A tyrosine on one of the target's helices, flanked by a proline and a leucine, offered a binder both a ring to lean against and a hydroxyl to hydrogen-bond with. The target was a DUF465 domain-containing protein from Microvirga, and the starting design was a 77-residue minibinder. All structures and binding effects here were computed, not measured.

Target sequence: MQNHQQVSSALDRLIIGAEQPFDLRALWQSTSRTLSNLDFEHQHEMQRVERGRTDPALKRQIIDNLKRRHRERRQPYVTLIAELQSHLASATPHDLQATG

Starting binder: PLPPLDEQELVILAGEVIRAIEESARSPDKAGSIRRFERMLARLEAGAGEPEPVFQAYLRRSGIELVRAAIRELRAA

Backbone model:
Amino acid sequence: MQNHQQVSSALDRLIIGAEQPFDLRALWQSTSRTLSNLDFEHQHEMQRVERGRTDPALKRQIIDNLKRRHRERRQPYVTLIAELQSHLASATPHDLQATG
Amino acid sequence: PLPPLDEQELVILAGEVIRAIEESARSPDKAGSIRRFERMLARLEAGAGEPEPVFQAYLRRSGIELVRAAIRELRAA
Repeated sequence: MQNHQQVSSALDRLIIGAEQPFDLRALWQSTSRTLSNLDFEHQHEMQRVERGRTDPALKRQIIDNLKRRHRERRQPYVTLIAELQSHLASATPHDLQATG
Repeated sequence: PLPPLDEQELVILAGEVIRAIEESARSPDKAGSIRRFERMLARLEAGAGEPEPVFQAYLRRSGIELVRAAIRELRAA
């Protein structure tokens, strides 16, 4: 049972003992920024195709492909961000303030 | 020699490292955990020293440091 201790602290203990500082929040921020850049590039690519004079049926296929590829490309970042958030929430309960 | 990881592969591996750390803390099989971390280390070190974007370098360095620390801890136990 993990109730009264920080049972997910195996990662925290390794971070504290690491020879160089490792900052989960910095990693979370960097990964989140990278995902935002991917989303921005995707929007630009979508807009370029929509404005082009490509045949309408082909344009639709290209757009569907872009959407599918973007969903797949995003997934690892979304997964890592969620995992880091879980560890940050456990390590710093003060950040868990429920403010709507 | 293993091929270098691209950015998406590094992101996936970073998540695997974090999960492996928590799983190894609950596992009685220390030798198996060490072998798992050694495979991850080999993947992270493939292509190390080549020029790469800042985010990829950060992921690689962070992963290497965590995996090495995990191996050290398991061997000391």

In the starting model, binder helix 1 met that tyrosine, Y77, through E7 and V11. It ran past target P76, L80 and E83 before reaching A10, L11 and L14. Binder helix 3 set F55 against target S30, T31 and T34, and L66 against target L11 and F22. Each mutant was built on the baseline, meaning the best design so far, and compared with it. All substitutions were in the binder.

The binder with I12Y/I18K/E73Y was predicted to fall far short of the baseline. I12 had rested on target P76, I18 on target L11, E83 and H87, and E73 on target L14. The mutant gave no reliable pose. A charged lysine beside target L11 may have been costly, but the three effects could not be separated.

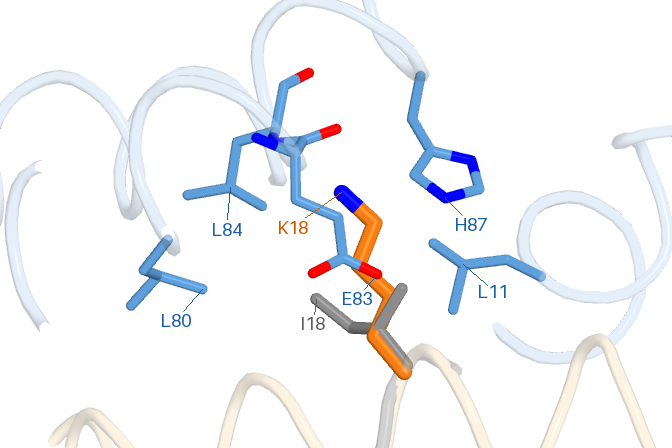
I18K near target L11, L80, E83 and H87, with the mutant overlaid on the earlier pose, the old side chain gray, the new one orange and target residues blue. In every panel, a dashed line is a polar contact in that particular model; some don't hold up in repeat predictions, and the text doesn't count them.

Q8D/I18R/F55L on the binder sent predicted binding sharply down. D8 gained a salt bridge to target R73 and a hydrogen bond to Y77. R18 paired with target E83 but gave up isoleucine's packing, and L55 kept only target T31. The pose shifted, taking binder V11 and A14 off target L80. The new charge pairs apparently could not repay the lost packing.

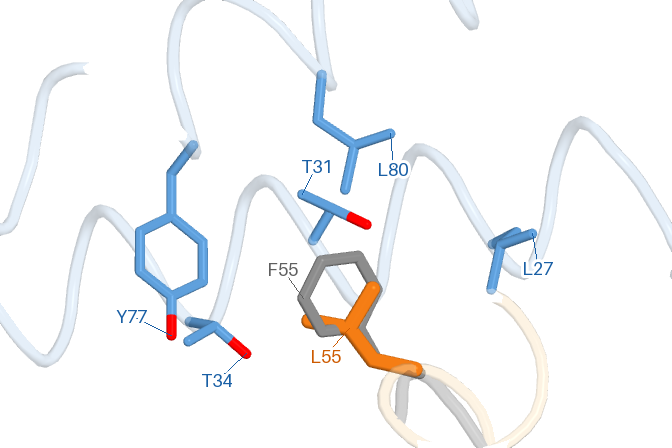
F55L near target T31, T34 and Y77, with the old binder overlaid on the new pose.

With I21V/S62L in place, modelled binding was far weaker than for the baseline. I21 had covered target A10, L11 and L14, and S62 had touched target F22. Neither replacement held a lasting contact, and the shifted binder lost the bond from its E7 to target Y77. Valine may have been too short, leucine too bulky, or both.

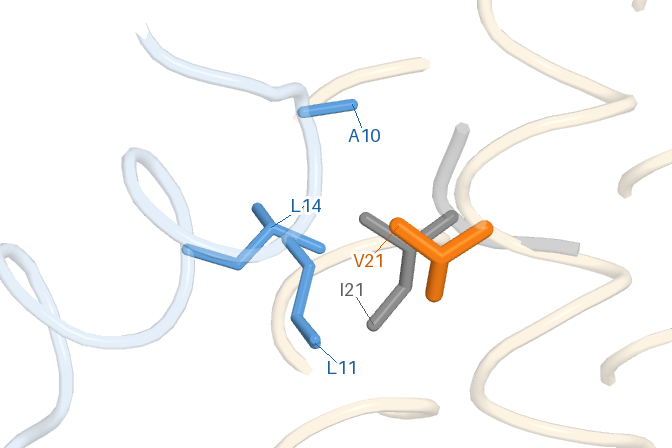
I21V beside target A10, L11 and L14.

The binder bearing E7Q/G15L performed about like the baseline in the prediction and was not kept. Q7 preserved the hydrogen bond and packing with target Y77, suggesting that this contact needed no charge. L15 reached target T79, L80 and E83, where glycine had made little contact, but binder A14 came off L80, perhaps cancelling the gain.

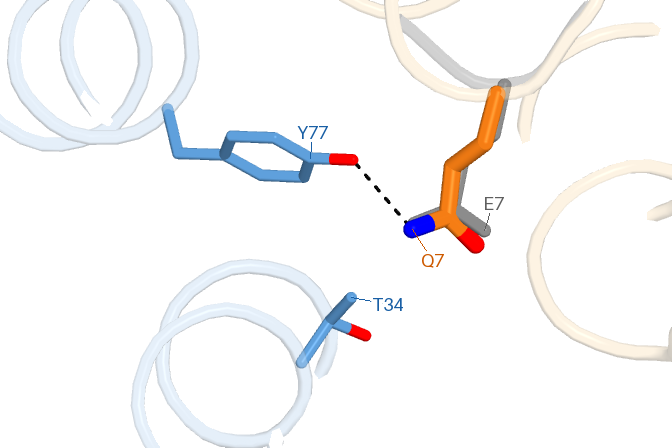
E7Q beside target T34 and Y77.

For I18W/L66K/R72A, the computed change in binding was a large decrease. I18 and L66 had both lain against target L11, with L66 also on F22, whereas R72 had only grazed target E19. No dependable pose emerged. A bulky indole and a charged lysine plausibly disrupted the hydrophobic patch around target L11.

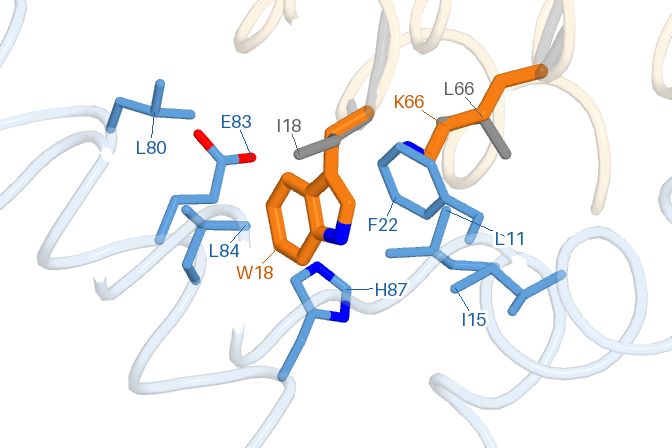
I18W/L66K near target L11, F22, E83 and H87, with the mutant overlaid on the earlier pose.

The binder with E7K/F55M was predicted to underperform the baseline by a wide margin. K7 lost the hydrogen bond to target Y77 and found no stable partner. The binder docked differently, with M55 on target L24 and H87 instead of S30, T31 and T34. Altering two anchors together probably undermined the original arrangement.

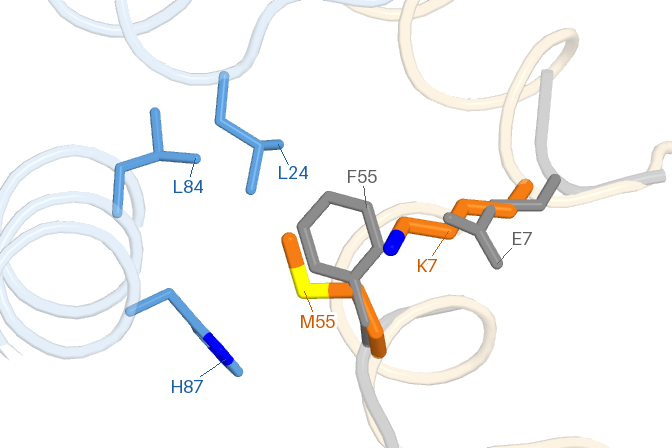
E7K/F55M with target L24, L84 and H87, the old binder overlaid on the new pose.

I21W/A70S brought predicted binding down. Tryptophan lay against target H87, abandoning the A10, L11 and L14 patch that isoleucine had filled, possibly because the ring was too large for it. A70 had only brushed target L14, and S70 held no contact. Binder Y58 also lost its hydrogen bond to the backbone of target D23.

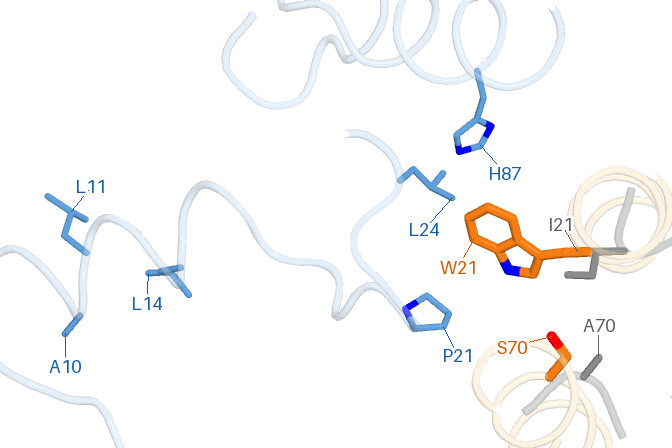
I21W/A70S near target A10, L11, L14 and H87.

With Q8K/V11W in place, computed binding was far weaker, and the binder could not be placed with confidence. V11 had nestled among target P76, Y77 and L80, where tryptophan probably lacked room. Lysine, replacing a glutamine that hardly touched the target, may also have been repelled by target R73.

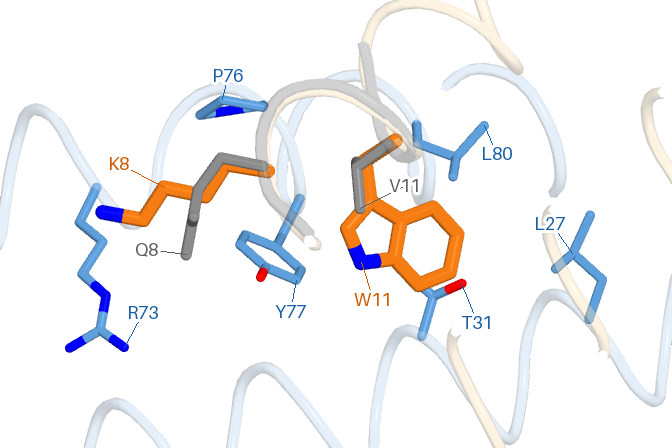
Q8K/V11W near target R73, P76, Y77 and L80, with the mutant overlaid on the earlier pose.

The binder bearing E22D/F55M/A69G underperformed the baseline in the prediction. Aspartate, one carbon shorter than E22, lost the hydrogen bond to the backbone of target L11. M55 touched only target T31, where the aromatic ring had also covered S30 and T34. Position 69 stayed marginal to target L14, so the first two substitutions seemed the likelier causes.

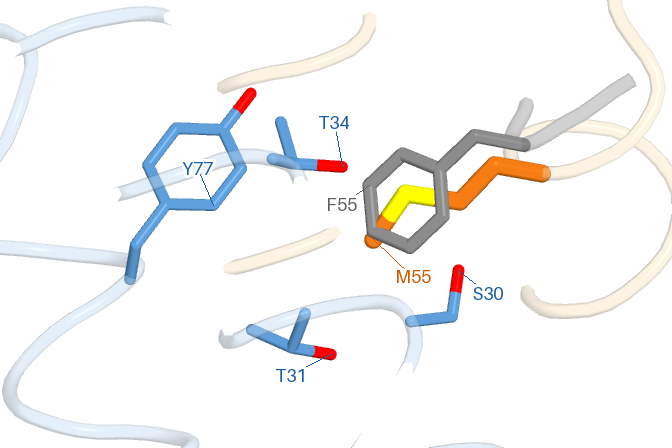
F55M beside target S30, T31, T34 and Y77.

For Q8D/A14L/G15L, the predicted change in binding was an increase, and this mutant became the baseline. Unlike the loosely placed glutamine, D8 formed a salt bridge with target R73 and a hydrogen bond with Y77. Binder L14 kept alanine's contact with target L80 and added L27, while L15 covered target P76, T79 and L80. The leucines probably buried surface that the small residues had left open. Q8D and G15L had each appeared earlier without a net gain, but with other partners, so no single substitution could be credited.

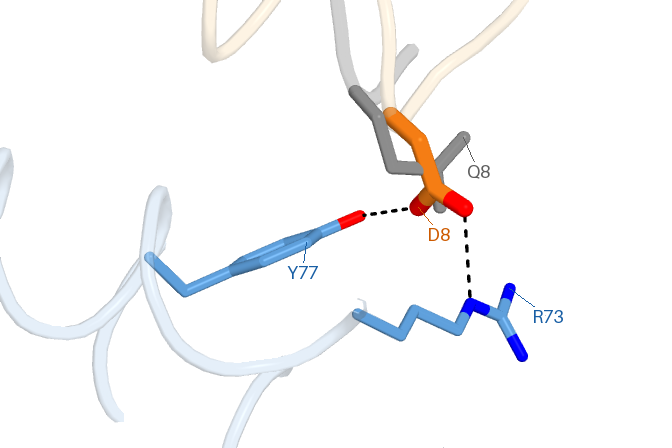
Q8D beside target R73 and Y77.

The binder with L15A/F55L was predicted to trail the new baseline badly. Alanine surrendered the packing on target P76, T79 and L80, and L55 left target S30, T31 and T34 for H87 as the pose shifted. Binder D8 also came away from target Y77. Shrinking a hydrophobic side chain on each contacting helix likely left too little to hold them in register.

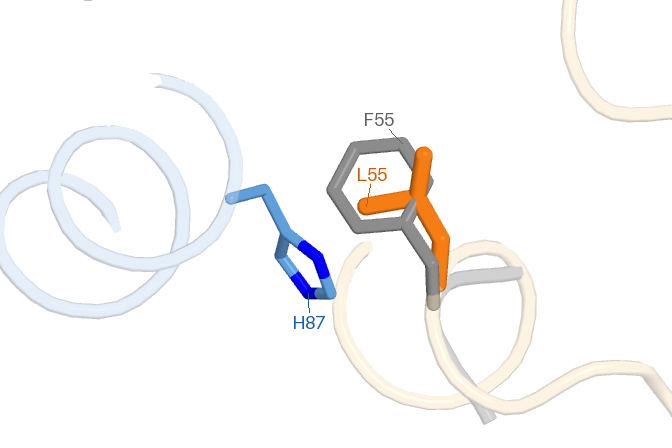
F55L near target H87, with the old binder overlaid on the new pose.

L59F/S62D/E73A left modelled binding about flat and was not carried forward. Where L59 had hardly engaged, F59 lay on target L27, S30, T31 and T34. However, binder F55 lost T31 and T34 while picking up target R33, so the rings seemed to trade one surface. D62 kept serine's contact with target F22, and position 73 only skimmed target L14 before and after.

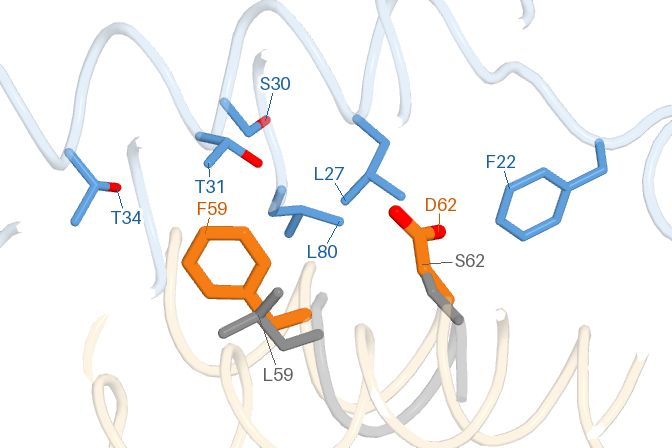
L59F/S62D near target F22, L27, S30, T31 and T34.

With S62T/E65R in place, predicted binding was stronger, and both substitutions joined the baseline. E65 had lacked a stable partner, but R65 hydrogen-bonded to the backbone of target Q20 and P21 and lay against Q20 and F22. Arginine's length and hydrogen-bond donors suited the carbonyls of this loop. T62 exchanged serine's contact with target F22 for L27, and binder F55 and L59 gained target Y77 and L27, respectively. Either substitution could have contributed.

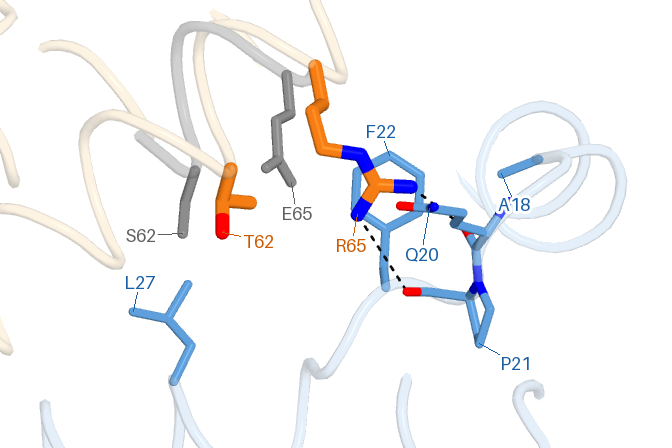
S62T/E65R near target Q20, P21, F22 and L27.

The binder bearing I12K/R19L fell below the baseline in computed binding. K12 still touched target P76, and position 19 stayed peripheral, brushing target E83 instead of T79. Binder D8 lost its packing against target Y77, but these small changes did not clearly explain the decline.

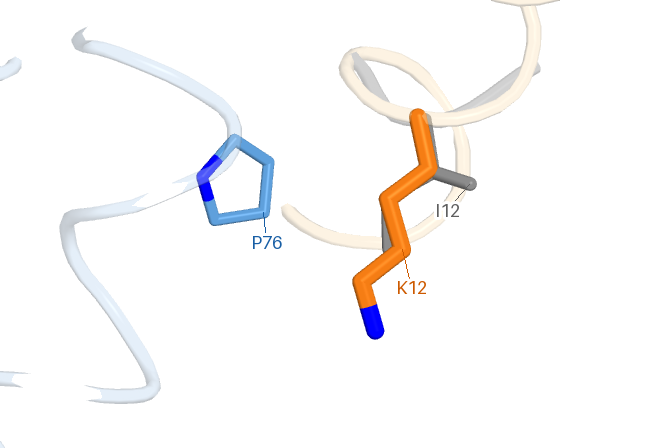
I12K beside target P76.

For L14K/L66S, the modelled change in binding was a steep decrease. K14 still reached target L80, but S66 lost leucine's hold on target L11 and F22. The pose shifted, and binder I21 and E22 lost contacts around target S9 and A10. Both substitutions put polar groups where leucines had met nonpolar surface, a likely source of the penalty.

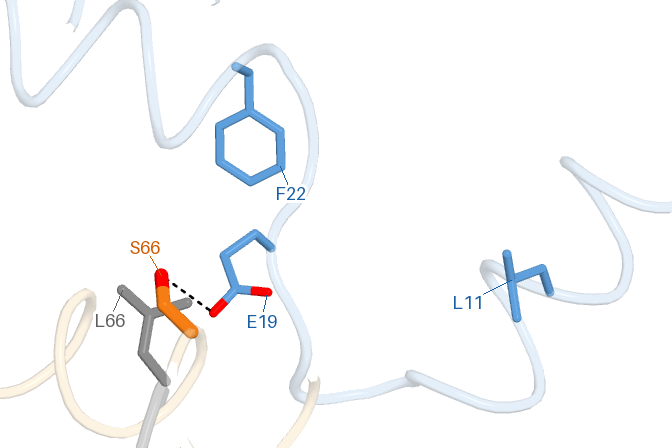
L66S near target L11, E19 and F22.

The binder with V11F/L15N/R65I was predicted to bind far less well than the baseline and gave no trustworthy pose. V11 and L15 had shared target P76 and L80, and R65 had held the loop at target Q20 and P21. Phenylalanine may have crowded the first site, asparagine was a polar substitute for leucine, and an isoleucine side chain could not donate hydrogen bonds.

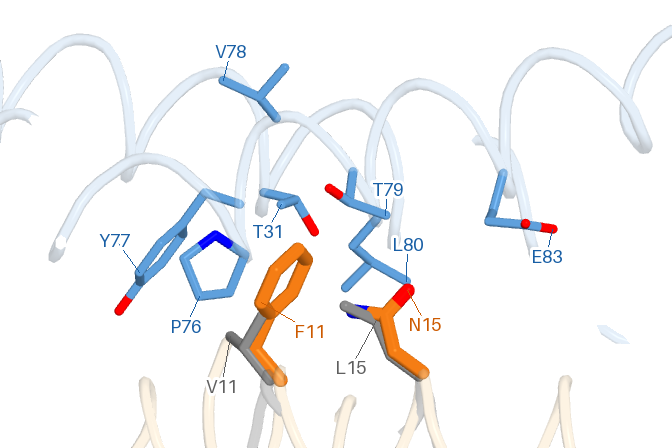
V11F/L15N near target P76, Y77, T79 and L80, with the mutant overlaid on the earlier pose.

D8R/I18T on the binder lowered predicted binding. In a different pose, R8 paired with target D23 instead of R73, and T18 hydrogen-bonded to target S30, whereas isoleucine had lain on L11 and E83. Repulsion from target R73 and reduced hydrophobic cover at L11 could each have prompted the move.

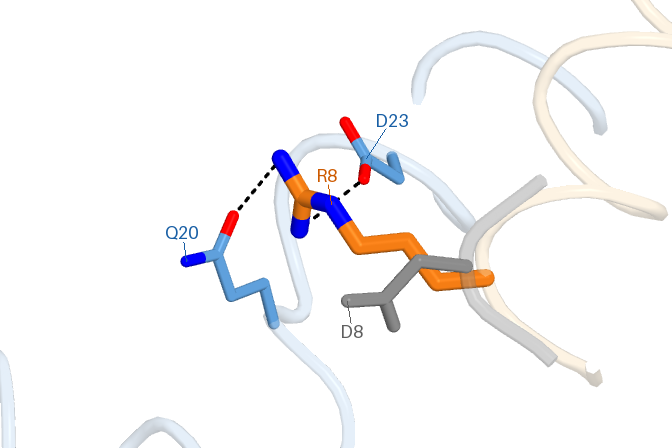
D8R near target Q20 and D23, with the old binder overlaid on the new pose.

With D8I/V11A in place, computed binding was weaker than for the baseline. I8 still touched target R73 and Y77 but could form neither the salt bridge nor the hydrogen bond. A11 kept target Y77 and lost P76 and L80. Both the missing polar bonds and the thinner packing were plausible costs.

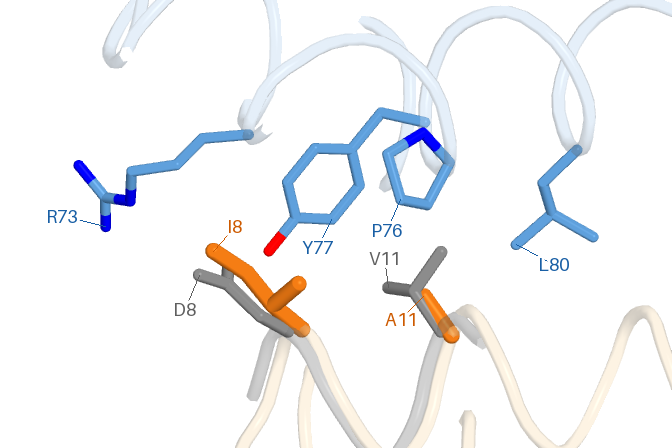
D8I/V11A beside target R73, P76, Y77 and L80.

The best design overall carried Q8D/A14L/G15L/S62T/E65R. It was predicted to bind far better than the starting design, with a confidently modelled interface.

Final binder: PLPPLDEDELVILLLEVIRAIEESARSPDKAGSIRRFERMLARLEAGAGEPEPVFQAYLRRTGIRLVRAAIRELRAA

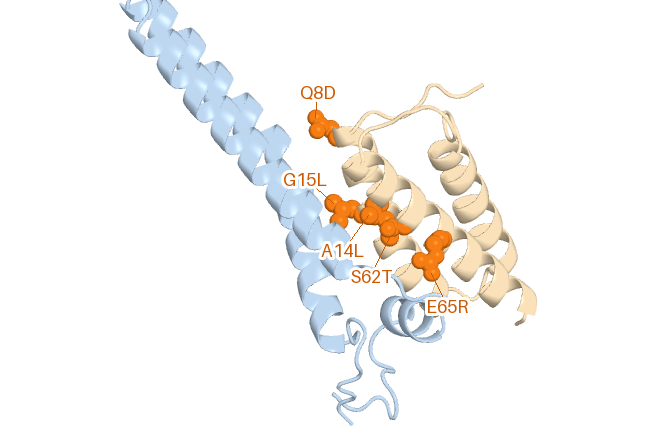
The whole final complex, with the target pale blue, the binder pale orange and the side chains that differ from the start as orange spheres.

Taken together, the predictions favored a closely fitted hydrophobic face with polar anchors at its edges, although every substitution was tested alongside others. On binder helix 1, that meant a compact valine at 11 and leucines at 14 and 15 over the target's P76, Y77 and L80 patch, with isoleucine at 12 on P76 and isoleucines at 18 and 21 around target L11. On helix 3, it meant an aromatic ring at 55 across target S30, T31 and T34, a small residue such as threonine at 62, and leucine at 66 on target L11 and F22.

The favored polar anchors were aspartate at binder position 8 for target R73 and Y77, glutamate or glutamine at 7 for Y77, glutamate at 22 for the target backbone at A10 and L11, and arginine at 65 for the loop at target Q20 and P21. The predictions went against mutants with large rings at binder positions 11, 18 or 21, positive charge at 7, 8 or 12, polar or charged residues at 14, 15, 18 or 66, smaller side chains at 11, 15, 21 or 22, or leucine or methionine in place of the ring at 55.